# A nanobody at the surface of a Pseudomonas DUF2511 protein

The surface this nanobody covers is a patchwork of short helices and loops on a DUF2511 domain-containing protein from Pseudomonas. It offers charged side chains, exposed backbone and nonpolar patches. All structures and binding effects described here come from prediction, and none has been measured.

Target sequence: MRFCLMFPAVLALAGCGGEGGVTVSHAEYGEKWPFTVEKVELACQDGPPSALAKTEDGKLYALNGSARSKASQNGWLDGRLISKPNPELPGTTMDYSEISARAMKLCPSYAG

Starting nanobody: QVQLQESGGGLVQAGGSLRLSCAAAGRTFSIFEMGWFRQAPGKEREFVGTMLWSDGSTYYADSVKGRFIISRDNAKNTVYLQMNSLKPEDTAVYYCAADLPGHVDDDDYEYWGQGTQVTVSS

Predicted structure:
């Protein structure tokens, strides 16, 4: 099941473009930008909320534990593959938890 | 490197309450998310609930909404599961899981506890 197939009629009531159409970019985040690509389109697959980033080549990258647990079944890649090293914590990646949270809030069932 | 230490499981009568705890020990990496899964005998592991560490937002499986509450203590890197109005079908081994960032070449970015047994008798 691909995320981009999940934004059918469910969002007809919201009108927020919540089919996962939120784009985030290096320009928006500056030095805090955590990815090796210039931009990603955020998405969420419900049940449980799975945070995803879509790159320009159409690949989906898992941004949270729920997404990673479903990744092989859905053909998603690990979000660490597009993440920059964290200069403040050697051996880790840049913190993308705020971006993951933005993606998760796109799911209709999010109870935040 | 990182160890999750669960506690609070046990035997309780239906309608009772239990509070589970899970602490991330032995490291300094930022936490993205911590949450709970459970596995009943003969069933697949199921999602219970999770908390995003950045803003404290929570999400729950439908089967536990309104009965289970996730909370945290940031200073202790600890997540809690308050289980209220327990039912026999809540009987399971409960697992804590944590999502911590790591380098691309590091295989250890998801961590799981060993599980704690919760038994709800009628």
């Amino acid at each position: 099941m691909r995320f981009c197939l999940m934004f059918p009629a469910v969002l007809a009531l919201a009108g927020c473009g919540g089919e996962g159409g939120v784009t985030v970019s290096h320009a928006e985040y500056g030095e805090k930008w955590p990815f090796t690509v210039e931009k990603v389109e955020l998405a969420c697959q419900d049940g449980p909320p799975s945070a995803l980033a879509k790159t320009e080549d159409g690949k989906l990258y898992a941004l949270n534990g729920s997404a990673r647990s479903k990744a092989s079944q859905n053909g998603w890649l690990d979000g660490r593959l597009i993440s920059k090293p964290n200069p403040e914590l050697p051996g880790t990646t840049m913190d993308y938890s705020e971006i993951s949270a933005r993606a998760m809030k796109l799911c209709p069932s999010y109870a935040g | 490197q990182v160890q999750l230490q669960e506690s609070g499981g046990g035997l309780v009568q239906a309608g009772g309450s239990l509070r589970l705890s899970c602490a991330a020990a032995g490291r300094t990496f930022s936490i993205f998310e911590m949450g709970w899964f459970r596995q009943a005998p003969g069933k697949e592991r199921e999602f219970v609930g999770t908390m995003l560490w950045s803003d404290g937002s929570t999400y729950y499986a439908d089967s536990v909404k309104g009965r289970f509450i996730i909370s945290r203590d940031n200073a202790k890197n600890t997540v809690y599961l308050q289980m209220n109005s327990l039912k026999p079908e809540d009987t399971a081994v409960y697992y804590c899981a944590a999502d911590l960032p790591g380098h691309v070449d590091d295989d250890d970015y998801e961590y799981w506890g060993q599980g704690t047994q919760v038994t709800v008798s009628s």

Residues are numbered sequentially along each chain, without an antibody numbering scheme. Each step edits the running best, initially the starting nanobody, and is compared with it. Edited positions always belong to the binder.

## Contacts across the three binding loops

Step 1 combines T28→S, T58→P and D99→N. When these edits are modeled, the complex is destabilized. No reliable binding position emerges. T28 in CDR1 has no steady contact and T58 in CDR2 only grazes the target, but D99 in CDR3 forms a salt bridge with target R68. Neutral asparagine cannot supply that charge, although proline could also disturb the CDR2 backbone.

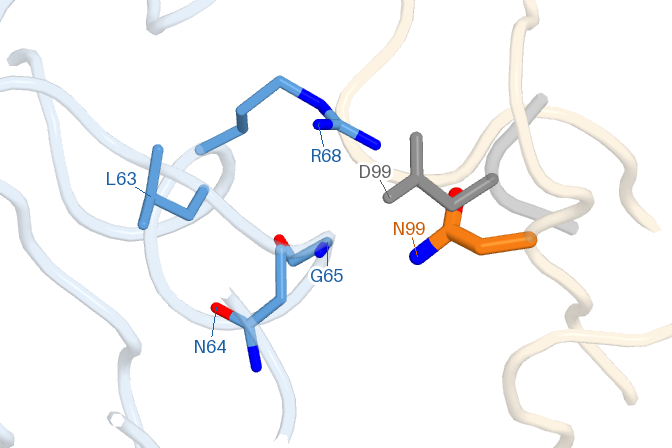
D99→N near target N64, G65 and R68, with the old side chain gray, the new one orange and target residues blue. These views use one predicted model apiece and draw its polar contacts as dashes; the discussion ignores those that don't recur across predictions.

Step 2 brings together S30→N, D99→N and Y109→T. They are predicted to render the binder less potent, again with no dependable placement. S30 in CDR1 only brushes target D95, whereas Y109 in CDR3 lies against target R68, D78 and R80 and hydrogen-bonds to D78. Removing both the ring and the D99 charge may leave these arginines poorly matched.

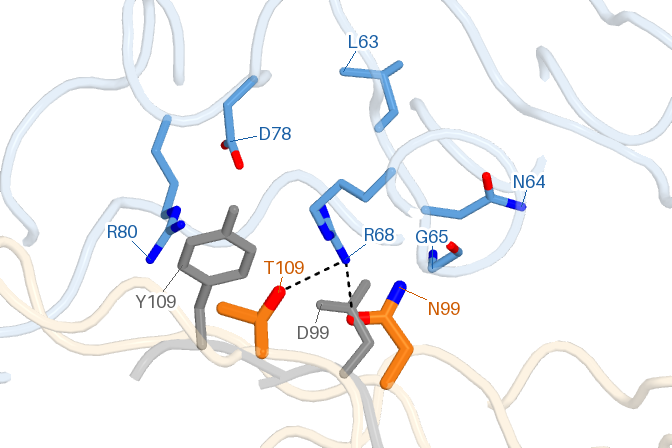
D99→N and Y109→T with target R68, D78 and R80.

Step 3 tries F29→L, Y59→D and Y109→E. According to the prediction, the binder becomes worse at holding the target. Its position is uncertain. Three contacting rings disappear: F29 in CDR1 against target T92, Y59 in CDR2 against target P48, P49 and S109, and Y109 beside the arginines. Short acidic side chains probably replace broad rings poorly. The starting design remains the running best.

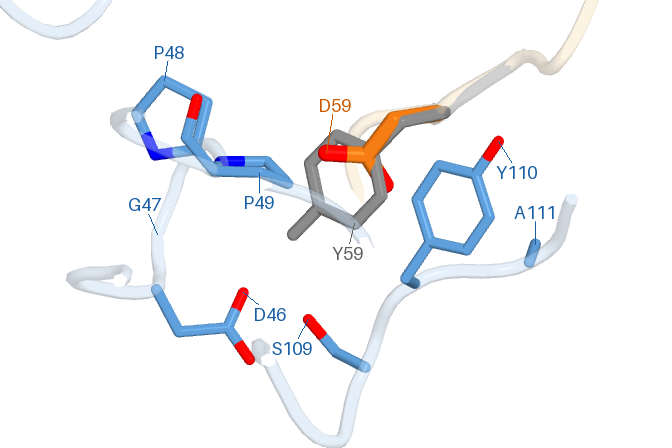
Y59→D near target P48, P49 and S109, with the variant laid onto the earlier design's pose.

## The middle of CDR3

Step 4 makes V104→P alone. There is reason to expect stronger binding. Valine skims target R80 and T93, and proline only skims T92, so direct contact explains little. The binder shifts: its Y109 gains a hydrogen bond to target R68 and its F32 trades target Y96 for A101, while its S57 and H103 lose hydrogen bonds. Proline restricts the backbone and may favor a useful loop shape. The edit is kept.

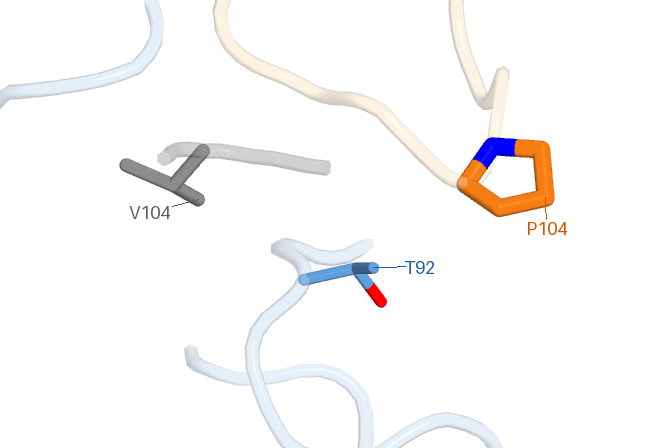
V104→P beside target T92, with the old binder laid onto the new pose.

Step 5 makes D107→Q. Against the target, this variant is predicted to perform worse than the running best. Aspartate lightly touches target R80, glutamine lightly touches R68 and R80, and binder Y109 loses its hydrogen bond to R68. A negative charge near two arginines may help even without close contact, and D107 stays.

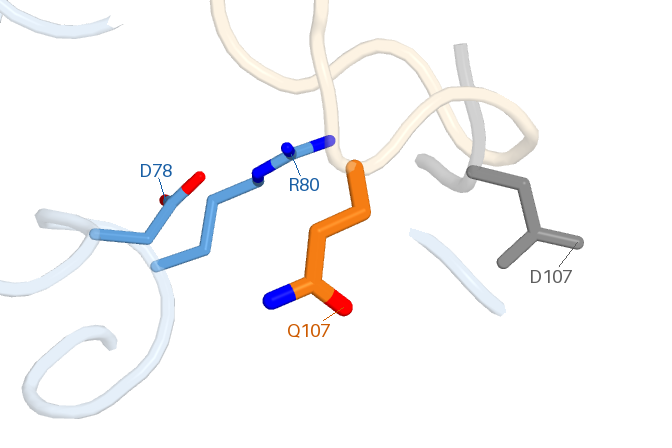
D107→Q near target D78 and R80, with the old binder laid onto the new pose.

## CDR2 and the far end of CDR3

Step 6 combines S57→V, T58→H and Y109→R. Predicted binding after these edits is worse than that of the running best. V57 keeps contact with target Y110 and adds G112, but H58 loses threonine's backbone hydrogen bond to target A111. R109 gives up tyrosine's packing and hydrogen bonds with target R68 and R80, plausibly through repulsion between like charges. Binder E33 also loses its bond to target N64. The set is dropped.

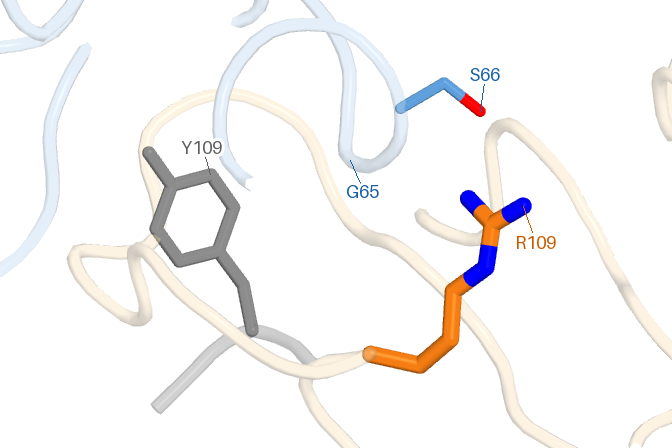
Y109→R near target G65 and S66, with the old binder laid onto the new pose.

Step 7 makes T58→L. In the model, the complex is stabilized. Leucine preserves the backbone hydrogen bond to target A111. Elsewhere, binder F32 gains contact with target M104 and binder Y109 loses its bond to target R68. With no new contact from leucine itself, the benefit may be indirect. L58 is carried forward.

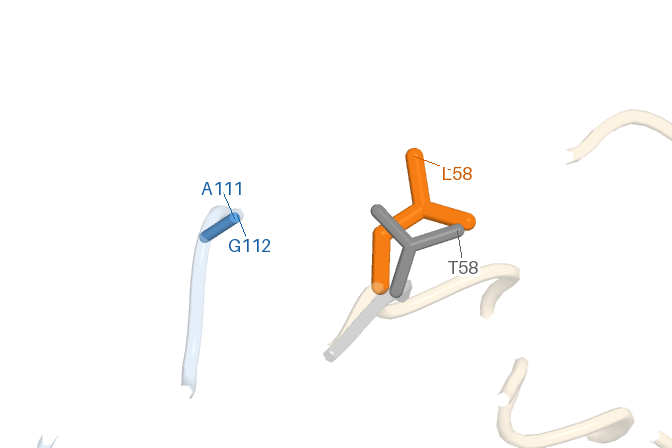
T58→L beside target A111 and G112.

Step 8 combines F32→I, Y109→W and E110→G. Together they are expected to render the binder more potent. The binder shifts again. In CDR1, I32 retains only target S97 and S100 from phenylalanine's broader footprint. W109 leaves the arginines and rests on target G65, previously touched by binder E110, while G110 makes no steady contact. Binder E33 now reaches target M104 and Y110, and L58 loses its backbone bond.

Glycine has no side chain, so target G65 offers a surface that a flat ring can approach closely. That may suit tryptophan, but no edit here can be credited separately. All three are kept.

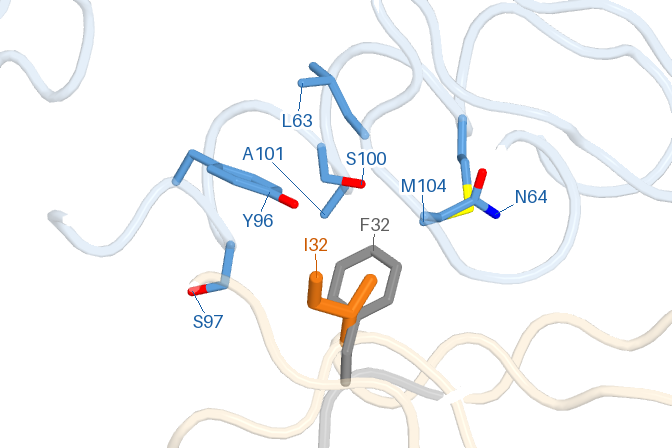
F32→I with target N64, S97, S100, A101 and M104.

Step 9 tries L58→F, Y59→K and D108→L. The prediction makes the binder far worse at holding the target. No trustworthy arrangement is found. L58 has only glancing contacts, but Y59 covers target G47, P48, P49 and S109, and D108 in CDR3 hydrogen-bonds to target R68 and S69. Lysine lacks the flat face that suits prolines, and leucine lacks aspartate's polar tip. Either might matter, and the set is dropped.

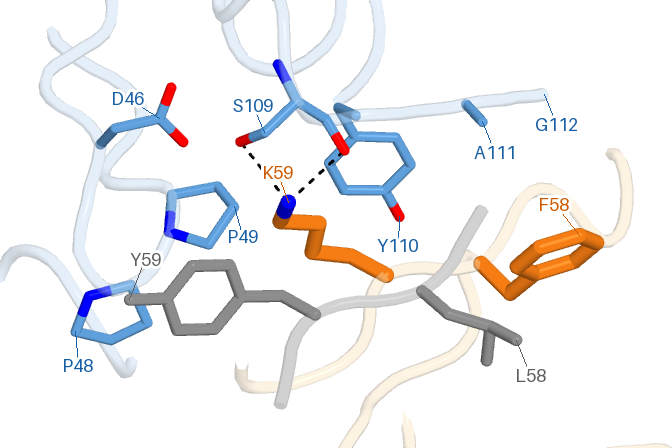
Y59→K and L58→F near target P48, P49, S109 and Y110.

## CDR3 and its neighbors along the central surface

Step 10 makes D105→T. There is reason to expect binding that is neither stronger nor weaker. Both residues hydrogen-bond to target R80 through their backbone, which probably explains why the charge is dispensable. Binder P104 gains contact with target G91, but the running best is unchanged.

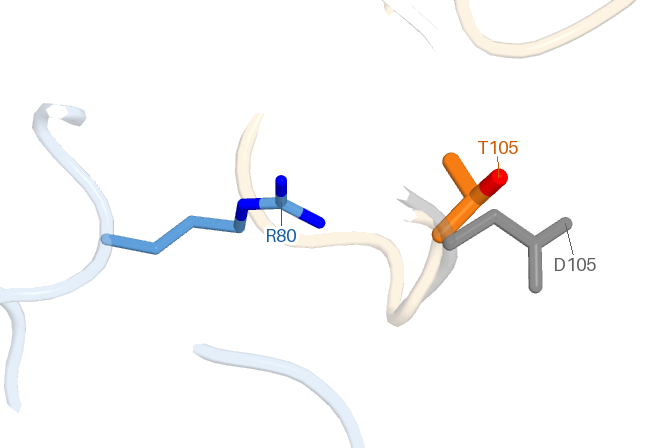
D105→T beside target R80.

Step 11 combines I32→F, L58→T and D99→E. In the prediction, this variant performs far worse than the running best. F32 adds contact with target A101, and position 58 stays peripheral. E99 preserves aspartate's contact with target N64, hydrogen bond to the G65 backbone and salt bridge with R68. However, binder E33 loses target Y110 and binder L52 loses target K105. The longer acid or the larger ring may displace neighboring residues, though the contacts leave so large a decline unexplained. None is kept.

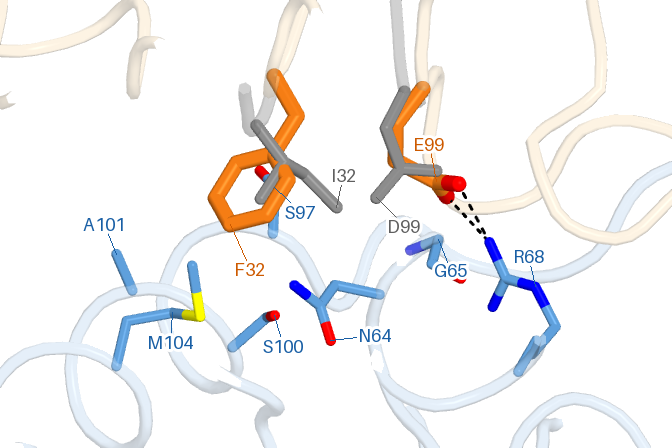
I32→F and D99→E with target N64, G65, R68, S97 and A101.

Step 12 makes D106→N. Computed binding is on par with that of the running best. Aspartate has no steady contact, while asparagine hydrogen-bonds to target R80. An exposed hydrogen bond competes with water and may offer little net gain, especially when a complementary charge is given up. D106 stays.

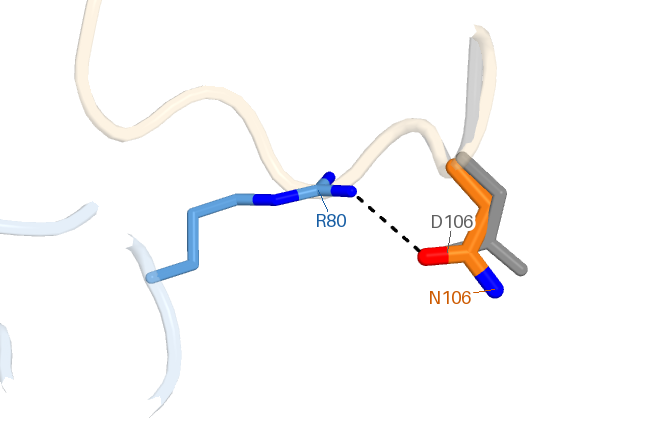
D106→N beside target R80.

Step 13 brings Y59→H, P101→I and W109→N. When they are modeled, the complex is greatly destabilized. The smaller H59 reaches target Y110 but loses G47 and P48. In CDR3, I101 keeps target Y96 and S97 but loses D95, and N109 leaves target G65 without finding another partner. Binder F47, in the framework, also loses target P48. Thinner coverage at several sites probably adds up, and the edits are discarded.

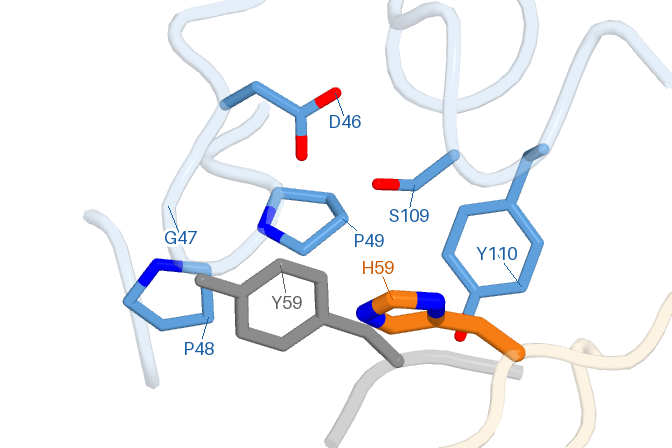
Y59→H near target G47, P48, P49 and Y110.

Step 14 tries D99→L, P101→M and W109→S. These are predicted to render the binder far less potent. It has no convincing placement on the target. Leucine cannot reproduce D99's bonds to target G65 and R68, methionine replaces a rigid residue lying against target D95, Y96 and S97, and serine removes the ring over G65. Every variant that neutralizes D99 has an uncertain pose, though each carries other edits too. The running best stands.

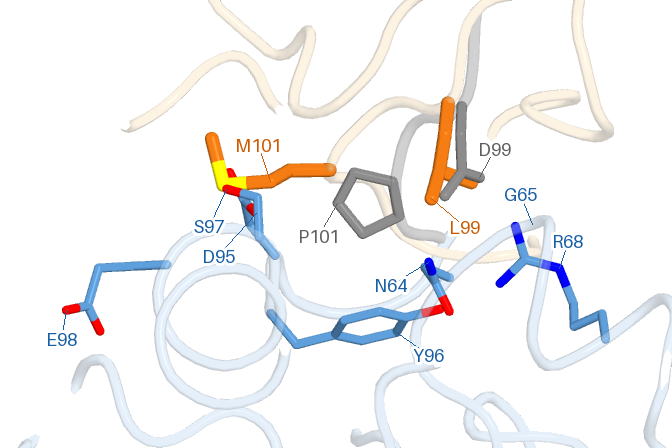
D99→L and P101→M near target G65, R68, Y96 and S97, with the variant laid onto the earlier design's pose.

Step 15 combines D55→G, P101→G and G102→F. According to the prediction, the binder holds the target far less well. F102 spreads over target L89, T92, T93 and D95, where glycine made only faint contact. G101 exchanges proline's packing for a backbone bond with target Y96, and G55 in CDR2 loses the salt bridge to target K105. The new contacts apparently cannot offset the lost charge pair or a looser loop, and the set is dropped.

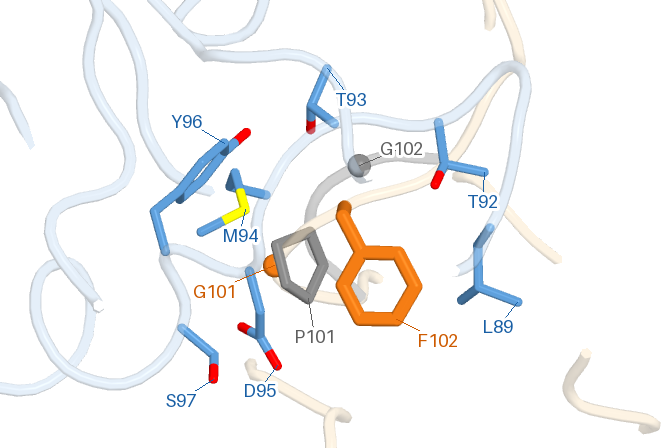
P101→G and G102→F with target L89, T92, T93, D95 and Y96.

Step 16 combines H103→T, D105→T and D108→P. There is reason to expect stronger binding. Both threonines preserve backbone hydrogen bonds to target R80. P108 retains the backbone bond to target R68 and the packing against R68 and S69, losing only the hydrogen bond to S69. Binder E33 moves from target M104 and Y110 toward N64, G65 and S66.

Proline may steady a loop that binds largely through its backbone. Since D105→T was neutral alone, the gain plausibly involves the other edits or the combination. All three are carried forward.

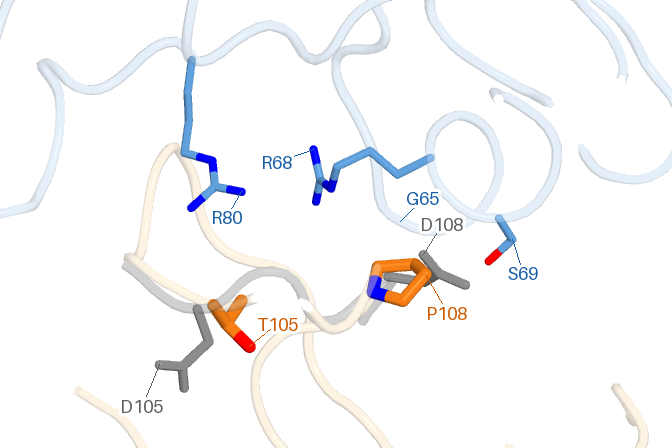
D108→P and D105→T with target R68, S69 and R80.

## CDR2 against the target's C-terminal helix and loop

Step 17 tries S30→A, L52→P and D55→N. This variant is expected to perform worse than the running best. A30 loses serine's hydrogen bond to target D95. P52 keeps target M104 and Y110 but no longer reaches A101 or K105. N55 loses the salt bridge to K105, and binder S57 also lets go of that lysine. New bonds to target Y110 apparently do not compensate, and the edits are discarded.

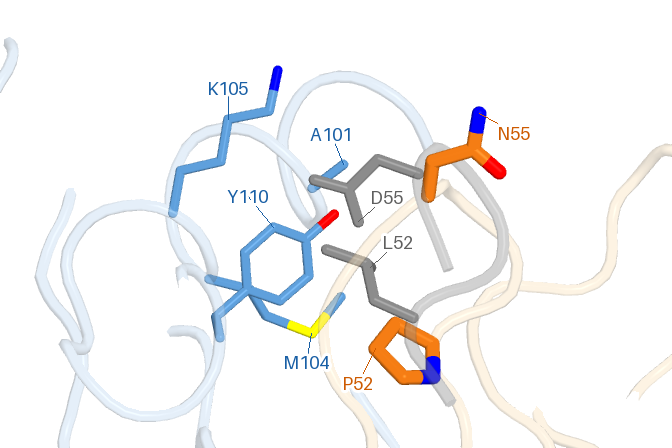
L52→P and D55→N with target A101, M104, K105 and Y110.

Step 18 makes S57→W. Modeled binding is worse than that of the running best. Tryptophan keeps contact with target Y110 and adds P49, M104 and S109, but sacrifices serine's hydrogen bond to K105. Farther away, binder E33 loses target S66 and binder I32 loses target Y96. The bulk may unsettle the rest of the interface, and S57 stays.

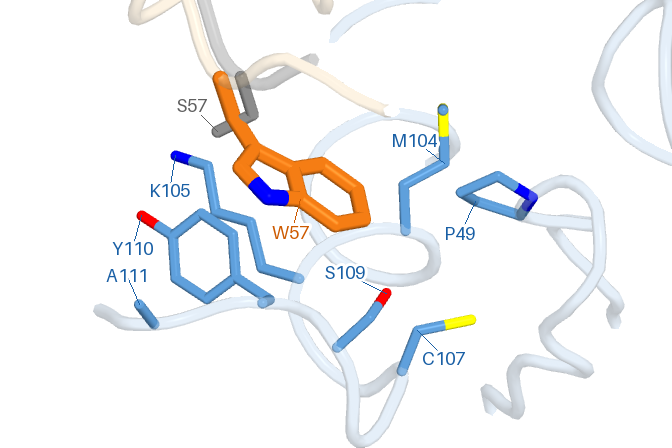
S57→W among target P49, M104, K105, S109 and Y110.

Step 19 makes Y59→M. In the model, the complex is severely destabilized. Methionine still touches target P48 and P49 but loses G47, S109 and Y110. Hydrogen bonds from binder S57 to target K105 and from binder W109 to target G65 also vanish. This single edit suggests that hydrophobicity is insufficient here, and that tyrosine's broad ring is needed to span the two target loops. Y59 stays.

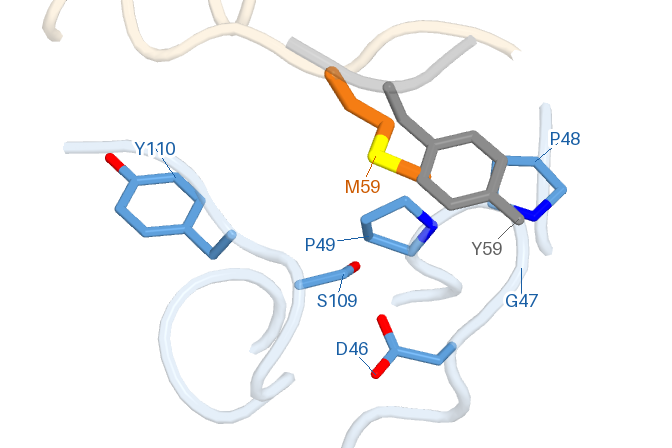
Y59→M with target G47, P48, P49, S109 and Y110.

## The interface as a whole

The best design is the one from step 16, carrying F32→I, T58→L, H103→T, V104→P, D105→T, D108→P, Y109→W and E110→G. It is predicted to bind far better than the starting nanobody, with a confidently modeled interface.

Final nanobody: QVQLQESGGGLVQAGGSLRLSCAAAGRTFSIIEMGWFRQAPGKEREFVGTMLWSDGSLYYADSVKGRFIISRDNAKNTVYLQMNSLKPEDTAVYYCAADLPGTPTDDPWGYWGQGTQVTVSS

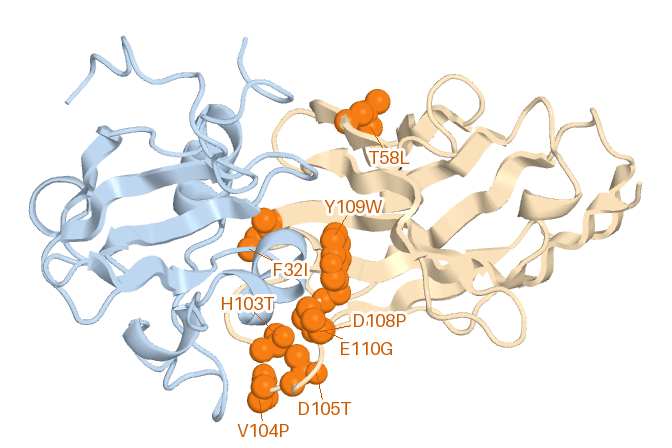
The whole final complex, with the target pale blue, the binder pale orange and side chains that differ from the start as orange spheres.

The predictions favor tyrosine at binder position 59, spanning the target's P48–P49 and S109–Y110 patches. They also favor aspartates at 99 and 55, facing target R68 and K105, and tryptophan at 109 over target G65, although these positions were only changed in groups. Around them, binder L52 and I32 cover the target's C-terminal helix, a small polar S57 bonds to target K105, and binder E33 engages target N64, G65 and S66.

In CDR3, shape appears to matter as much as side-chain contact. The favored loop has prolines at 101, 104 and 108, keeps its acid at 107, and presents backbone to target R68, R80 and Y96. The predictions argue against shrinking the rings at 59 and 109, neutralizing the salt-bridging acids or putting a bulky residue at 57. Extra contacts at one position are of little predicted value when the rest of the interface loosens to accommodate them.